Target, aryl-sulfate sulfotransferase from Alphaproteobacteria: MKSPVVKRSIVIAGHKTSVSLEDAFWKALKEIAAARHVTLSDLVSTIDSERRHGNLSSAIRLFVLEHYRTGGAPASSSSGPEATERSPQSALRAS

Starting nanobody (VHH), numbered sequentially along the chain: QVQLQESGGGLVQPGGSLRLSCAASGFTFSKSTMNWVRQAPEKGLEWVSAIIGGSGGTYYKDSVKGRFTVSRDNAKNTLYLQMNSLKPEDAAQYYCAKINIFNYGYIEYRGQGTQVTVSS

Computed backbone of the complex, before any changes:
Amino acid sequence: MKSPVVKRSIVIAGHKTSVSLEDAFWKALKEIAAARHVTLSDLVSTIDSERRHGNLSSAIRLFVLEHYRTGGAPASSSSGPEATERSPQSALRAS
Amino acid sequence: QVQLQESGGGLVQPGGSLRLSCAASGFTFSKSTMNWVRQAPEKGLEWVSAIIGGSGGTYYKDSVKGRFTVSRDNAKNTLYLQMNSLKPEDAAQYYCAKINIFNYGYIEYRGQGTQVTVSS
């Protein structure tokens, strides 16, 4: 089963940037942005500015993978920081 | 290595204003999304505001929208929170924080905080 890579334009900080992603990653990225109550542009800006290696498309794929591996806001969570406000998890800890 | 130092807290009457600062070092501040979080006595940490690295987009907890303004000066490696129309429920220890983007809700770094007290 093929999952073709599709080139898409997005705006980051007022500038157009291209990303090339399979549709599943693009849709997951949009779902994560919605769950975090941030714009897609701001989520991508965060990923871009905090990536250490690779290109932006690769950084997005890794971000989506890690988000689901580390349990971003699963349905069984008793408290979600995004219930009604733009906030991180309600159980914050210093590292 | 990484250091965050908050300042600018104090005692203020309801309706008053304060401006918090956070001096940052040991990481690339200009590319980092920075957050303000707060903790009232016997309460958990509560997220207040964020400013996105790169884009500069700002985000606020609903209860502080229109009263608080987050900003940054990348040349000075400093994060700010302008707090206006302060209410008793805003009283807390305020921290600047860098939150892990993969394990959302996990604070990678924070400072020791600065106290904001609101009393009539």

All structures and outcomes described here are computed predictions, and no binding has been measured.

## Variant 1: G57->L/Y59->K/I107->W

In the binder's CDR2, G57 grazes target D42, while Y59 rests on target V38 and D42 and hydrogen-bonds to D42 and the T39 backbone. In CDR3, I107 brushes target L92. For the binder carrying G57->L/Y59->K/I107->W, predicted association is disfavored relative to the starting design, which remains the current lead. No reliable complex emerges. Losing the tyrosine's contacts is a plausible cause, although the three replacements are not separated.

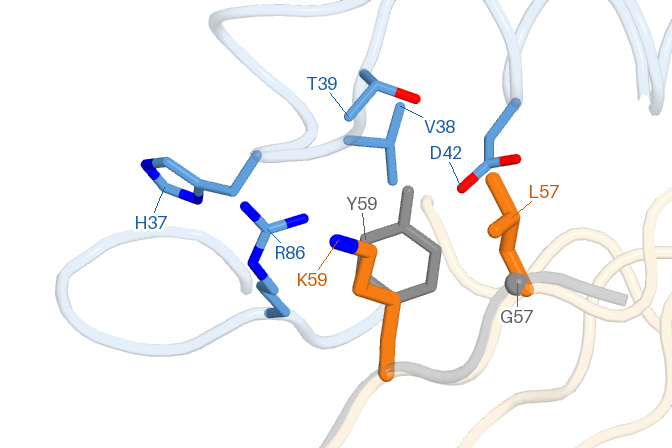
Y59->K and G57->L laid onto the earlier pose, with old side chains gray, new ones orange and target residues, including V38, T39 and D42, blue. The close-ups each come from a single predicted structure, whose polar contacts are dashed; the text counts only contacts that most of the models share.

## Variant 2: S32->K

Binder S32, in CDR1, makes only marginal contact with target E50. Comparing S32->K with the current lead, the predicted advantage goes to the variant, which is carried forward. The binder repositions and K32 lies against E50. A long, positive side chain probably suits this acidic neighbor, although no salt bridge is modelled between them.

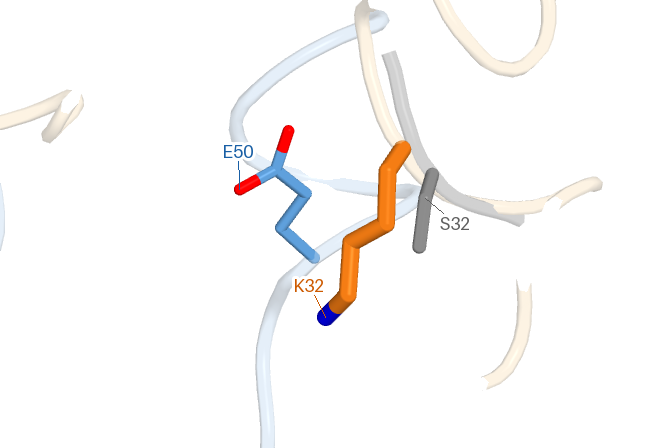
S32->K beside target E50.

## Variant 3: K32->Y/T33->S

In CDR1, K32 lies against target E50, and T33 hydrogen-bonds to target T46 and, through the backbone, to E50. As far as predicted binding goes, K32->Y/T33->S is detrimental. Y32 still meets E50, and S33 bonds to E50 but not T46. The shifted binder gains some packing elsewhere, but loses the salt bridge from its K98 to E50 and backbone hydrogen bonds to target S45 and R36. These polar losses may outweigh the added packing.

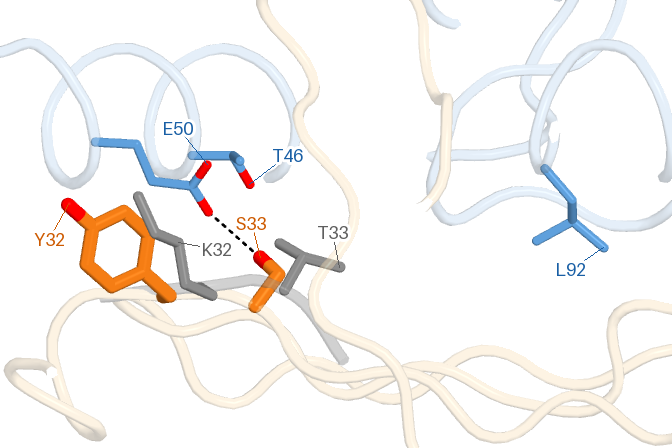
K32->Y/T33->S with target T46, E50 and L92.

## Variant 4: F102->R

F102, in CDR3, sits against target F63 and E66. With F102->R, the binder is predicted to hold the target more firmly, and this becomes the current lead. In an adjusted pose, R102 keeps both contacts and adds a hydrogen bond to the target E50 backbone and a backbone hydrogen bond to T70, while binder I99 meets target P88. These additions apparently offset the nearby positive charge of target R52.

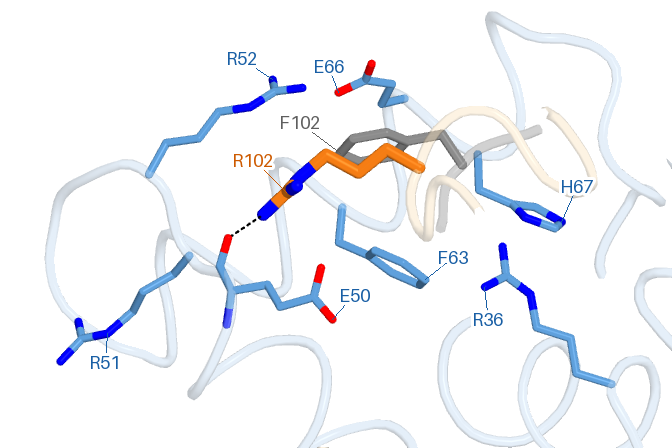
F102->R among target E50, R52, F63 and E66.

## Variant 5: Y59->D

Binder Y59 covers target V38 and D42 and hydrogen-bonds to T39 and D42. According to the prediction, Y59->D makes the binder much worse at holding the target. No dependable pose is found. Aspartate likely fails both by removing the ring and by bringing negative charge toward D42.

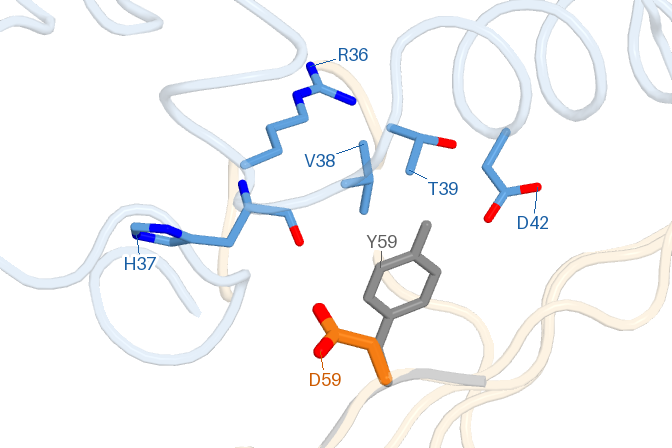
Y59->D laid onto the earlier pose, near target V38, T39 and D42.

## Variant 6: K32->N/R102->E

Binder K32 touches target E50, while binder R102 bonds to E50 and T70 and rests on F63 and E66. K32->N/R102->E is expected to make the nanobody bind far worse, and its placement becomes uncertain. Removing two positive charges and adding a negative one near the acidic E50 and E66 is a likely cause, though neither replacement can be singled out.

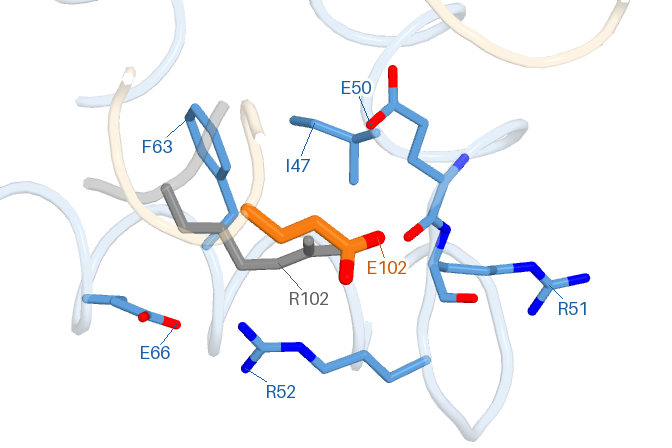
R102->E laid onto the earlier pose, near target E50, R52, F63 and E66.

## Variant 7: I101->K

I101, in CDR3, lies against target T46 and E50 and forms a backbone hydrogen bond to target R36. For the binder carrying I101->K, modelled association is strongly disfavored relative to the current lead. There is no trustworthy pose to inspect. A new positive charge may be hard to accommodate so close to both binder R102 and target R36.

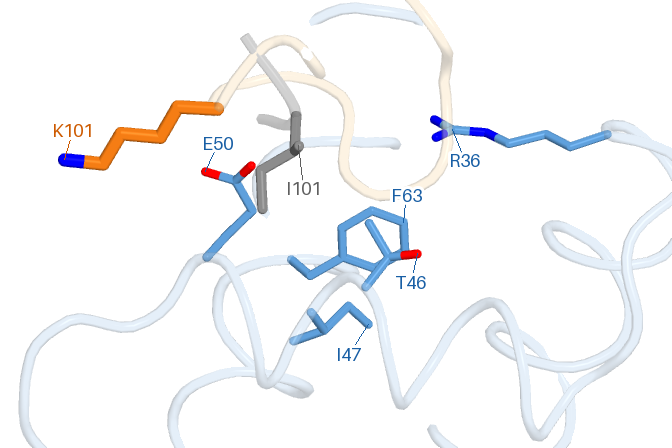
I101->K with target R36, T46, E50 and F63.

## Variant 8: G53->A/R102->F

G53, in CDR2, makes a backbone hydrogen bond to target S45, and binder R102 engages target E50, F63, E66 and T70, close to R52. Between G53->A/R102->F and the current lead, predicted binding favors the variant, and both replacements are kept.

A53 retains the S45 bond, while F102 rests on F63 and E66 with a backbone hydrogen bond to target H67. The pose moves, parting binder K31 from target S49 and binder I101 from target T46. This design differs from the lower-ranked variant 2 only by A53, so alanine appears helpful when F102 is present. It may stiffen the loop, since it adds no contact.

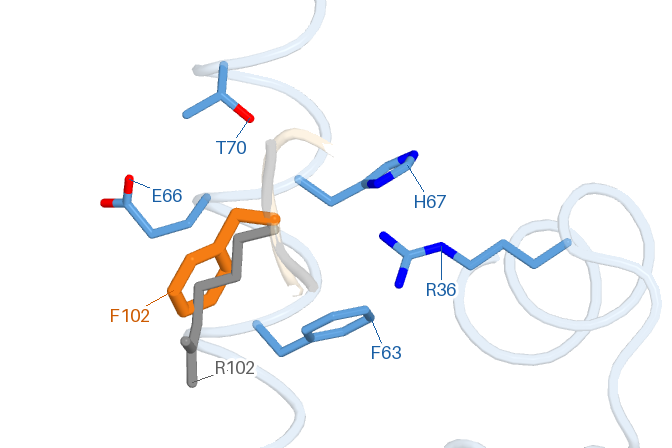
R102->F, with the old binder laid onto the new pose, near target F63, E66, H67 and T70.

## Variant 9: I101->K

Binder I101 now touches target E50 and F63 and keeps its backbone bond to R36. In this setting, I101->K is about neutral for predicted binding, and the current lead keeps isoleucine. K101 preserves those contacts in a shifted pose and adds a salt bridge to E50. The contrast with variant 7 may reflect the absence of a neighboring arginine, although position 53 also differs.

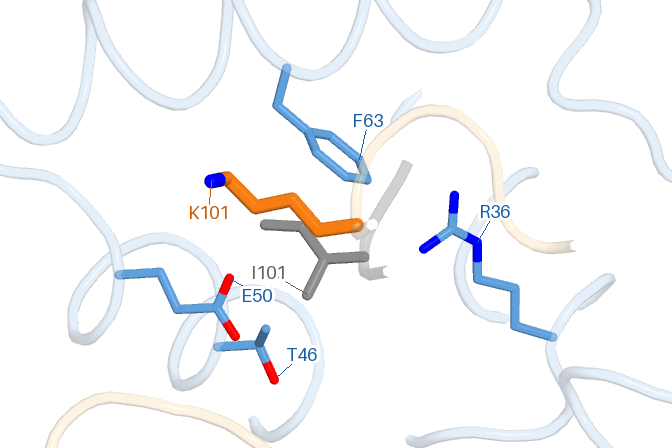
I101->K beside target R36, E50 and F63.

## Variant 10: A53->G/Y106->R

Binder A53 forms a backbone bond to target S45, and Y106, in CDR3, leans on target S77. With A53->G/Y106->R, the binder is predicted to hold the target far less firmly. G53 keeps the S45 bond, R106 finds no lasting partner, and the contacts with target S49 and T46 lost in variant 8 return. A more flexible CDR2, loss of the tyrosine or the added charge could each contribute.

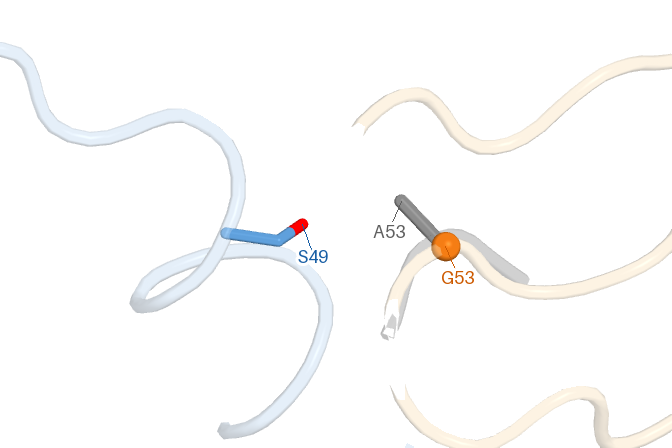
A53->G with target S49.

## Variant 11: I101->F

Binder I101 sits against target E50 and F63, its backbone bonded to R36. The prediction is that I101->F leaves the binder much worse at holding the target. The ring reaches target T46, I47, E50 and F63, but the binder moves and the R36 bond disappears. A rigid, bulky ring probably displaces the loop where isoleucine, or the flexible lysine of variant 9, can fit.

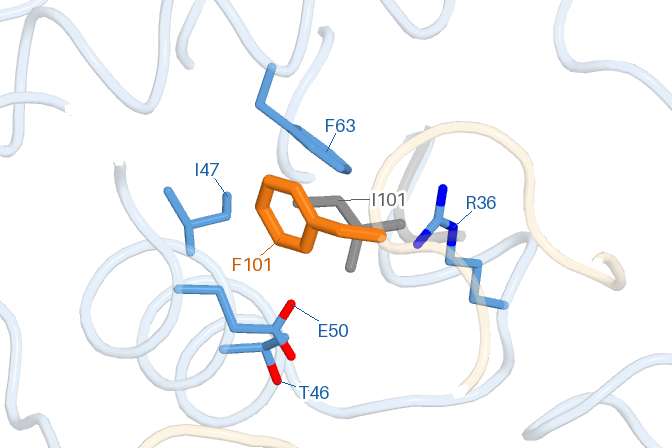
I101->F among target R36, T46, I47, E50 and F63.

## Variant 12: Y104->I/G105->A/Y106->S

In CDR3, Y104 rests on target R36, G105 skims target S87 and P88, and Y106 touches target S77. Y104->I/G105->A/Y106->S is computed to make the nanobody bind better, and all three enter the current lead. In the altered pose, I104 stays on R36, A105 grazes target A91, and S106 has no stable contact. These contacts do not explain the gain, and no single replacement can be credited.

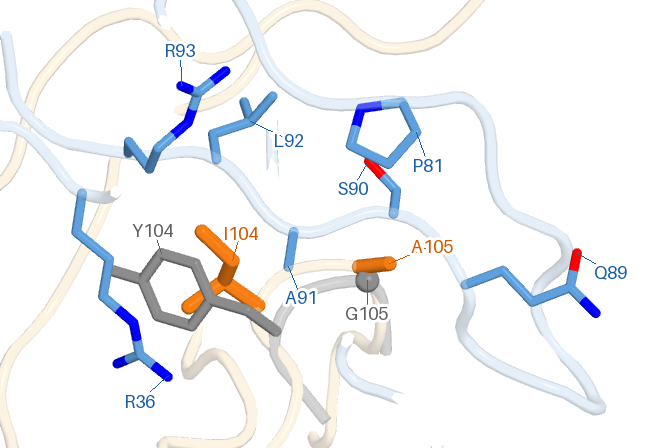
Y104->I and G105->A with target R36, S90, A91 and L92.

## Variant 13: I104->L

Binder I104 lies against target R36. For the binder carrying I104->L, predicted association is roughly on par with the current lead, which is retained. Leucine makes the same contact, suggesting that packing on this arginine is insensitive to where the side chain branches.

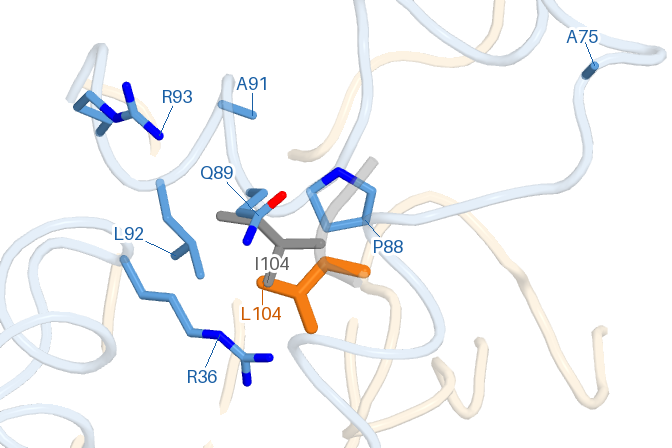
I104->L near target R36, A91 and L92.

## Variant 14: S55->E/F102->S/A105->V

S55, in CDR2, hydrogen-bonds to target D42 and S45. Binder F102 engages target F63, E66 and H67, and binder A105 just reaches A91. Setting S55->E/F102->S/A105->V against the current lead gives the lead a large predicted advantage. The variant cannot be placed reliably. Repulsion between E55 and target D42 and loss of the F102 ring are both plausible causes, and the valine's part is unknown.

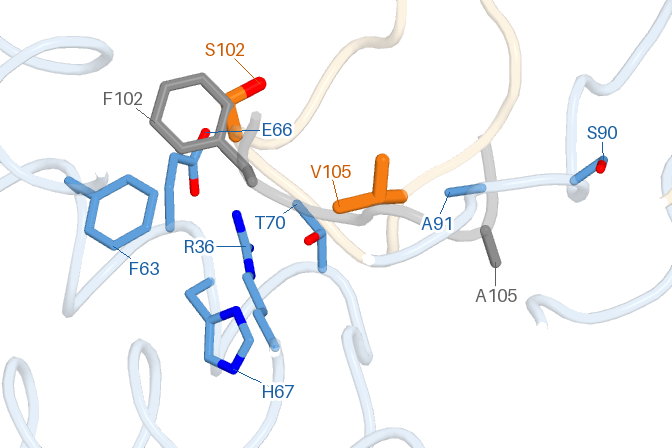
F102->S and A105->V laid onto the earlier pose, near target F63, E66, H67 and A91.

## Variant 15: S106->R

Binder S106 has no persistent target contact. As far as modelled binding goes, S106->R is essentially neutral, and serine stays. The pose changes, but arginine also finds no steady partner. This tolerance points toward A53->G as the liability in variant 10, although the surrounding CDR3 sequence differs.

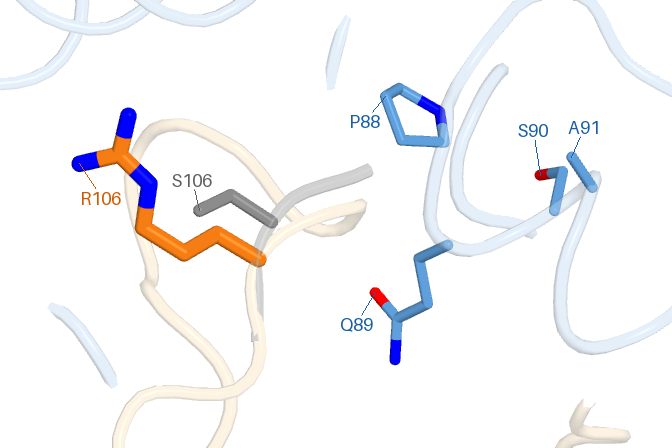
S106->R with target P88, Q89, S90 and A91.

## Variant 16: I52->F

I52, in CDR2, rests on target D42. With I52->F, the binder is expected to grip the target much less firmly. F52 spreads across target V38, D42, T46 and E82 as the binder shifts. As at position 101, the ring touches more residues but probably disturbs the fit around it.

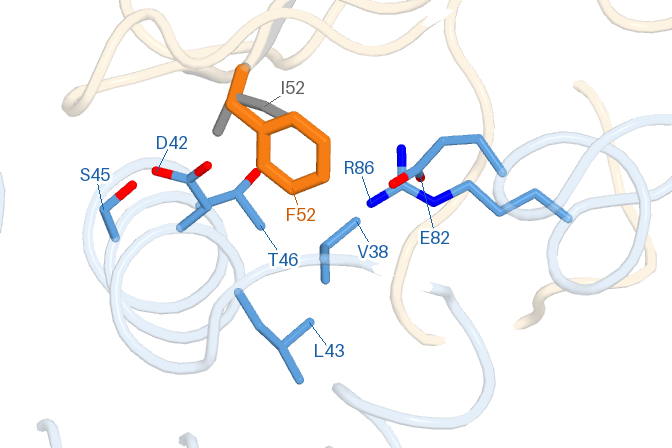
I52->F among target V38, D42, T46 and E82.

## Variant 17: I52->N/A53->N/I107->T

Binder I52 contacts target D42, binder A53 bonds to target S45, and binder I107 has no regular partner. According to the prediction, I52->N/A53->N/I107->T makes the binder far worse at holding the target. No well-defined complex results. The two asparagines may disrupt the close fit of CDR2, but their effects are not separated from that of T107.

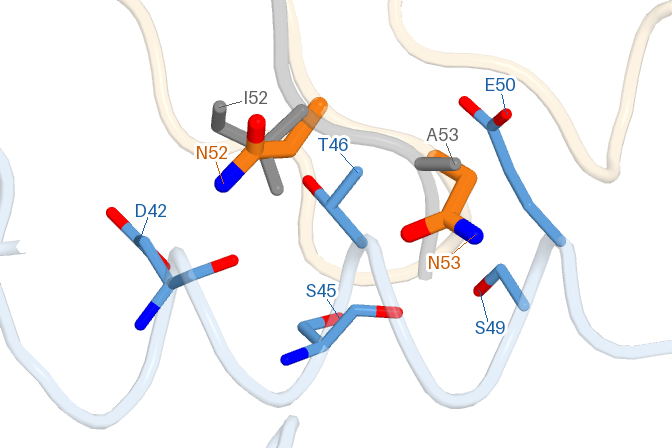
I52->N and A53->N laid onto the earlier pose, near target D42, S45 and T46.

## Variant 18: S55->F

Binder S55 hydrogen-bonds to target D42 and, through the backbone, to S45. S55->F is predicted to make the nanobody bind much worse. F55 loses both bonds and settles against target A13. The displaced binder gains backbone bonds from its K31 to target S49 and from its G57 to D42, but these apparently cannot replace the serine's interactions.

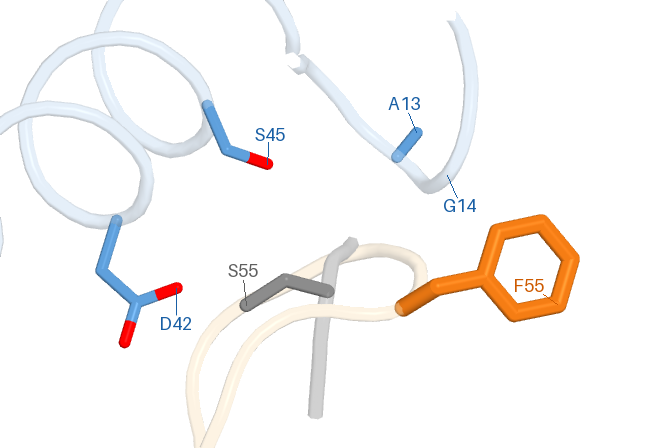
S55->F with target A13, D42 and S45.

## Final design and target preferences

The best design overall is variant 12, which carries S32->K/G53->A/Y104->I/G105->A/Y106->S. It is predicted to bind far better than the starting nanobody, and its interface is modelled with confidence.

Final sequence: QVQLQESGGGLVQPGGSLRLSCAASGFTFSKKTMNWVRQAPEKGLEWVSAIIAGSGGTYYKDSVKGRFTVSRDNAKNTLYLQMNSLKPEDAAQYYCAKINIFNIASIEYRGQGTQVTVSS

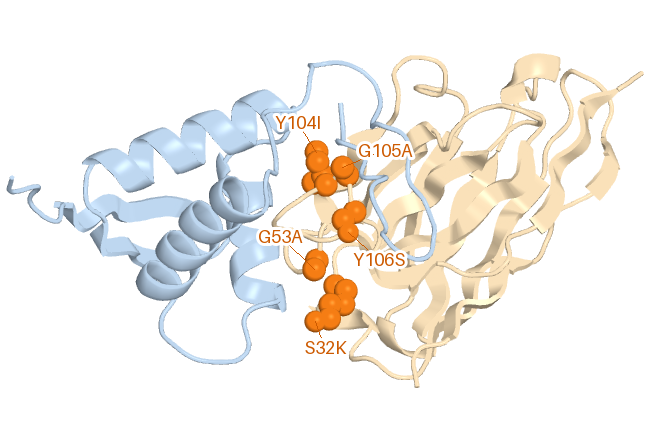
The final complex, with the target pale blue, the binder pale orange and side chains that differ from the start as orange spheres.

The predictions favor a binder that fits closely along the target helix bearing D42, S45, T46 and E50. In CDR2, this means aliphatic I52 against D42, alanine rather than glycine at 53, a small hydrogen-bonding serine at 55, and Y59 to supply both packing and hydrogen bonds around target V38, T39 and D42. Farther along, binder T33 bonds to T46, while the positive K32 and K98 meet E50.

In CDR3, the predictions favor a side chain at 101 that preserves the backbone bond to target R36, either isoleucine or, alongside A53 and F102, lysine. Position 102 suits a large residue, phenylalanine or arginine, against target F63 and E66. Isoleucine and leucine serve about equally at 104, and position 106 accepts serine or arginine.

The clearest changes to avoid are phenylalanine at 52, 55 or 101, aspartate at 59, and lysine at 101 in the G53/R102 background. Acidic residues at 55 and 102 are also suspect, although they appear only in combined replacements.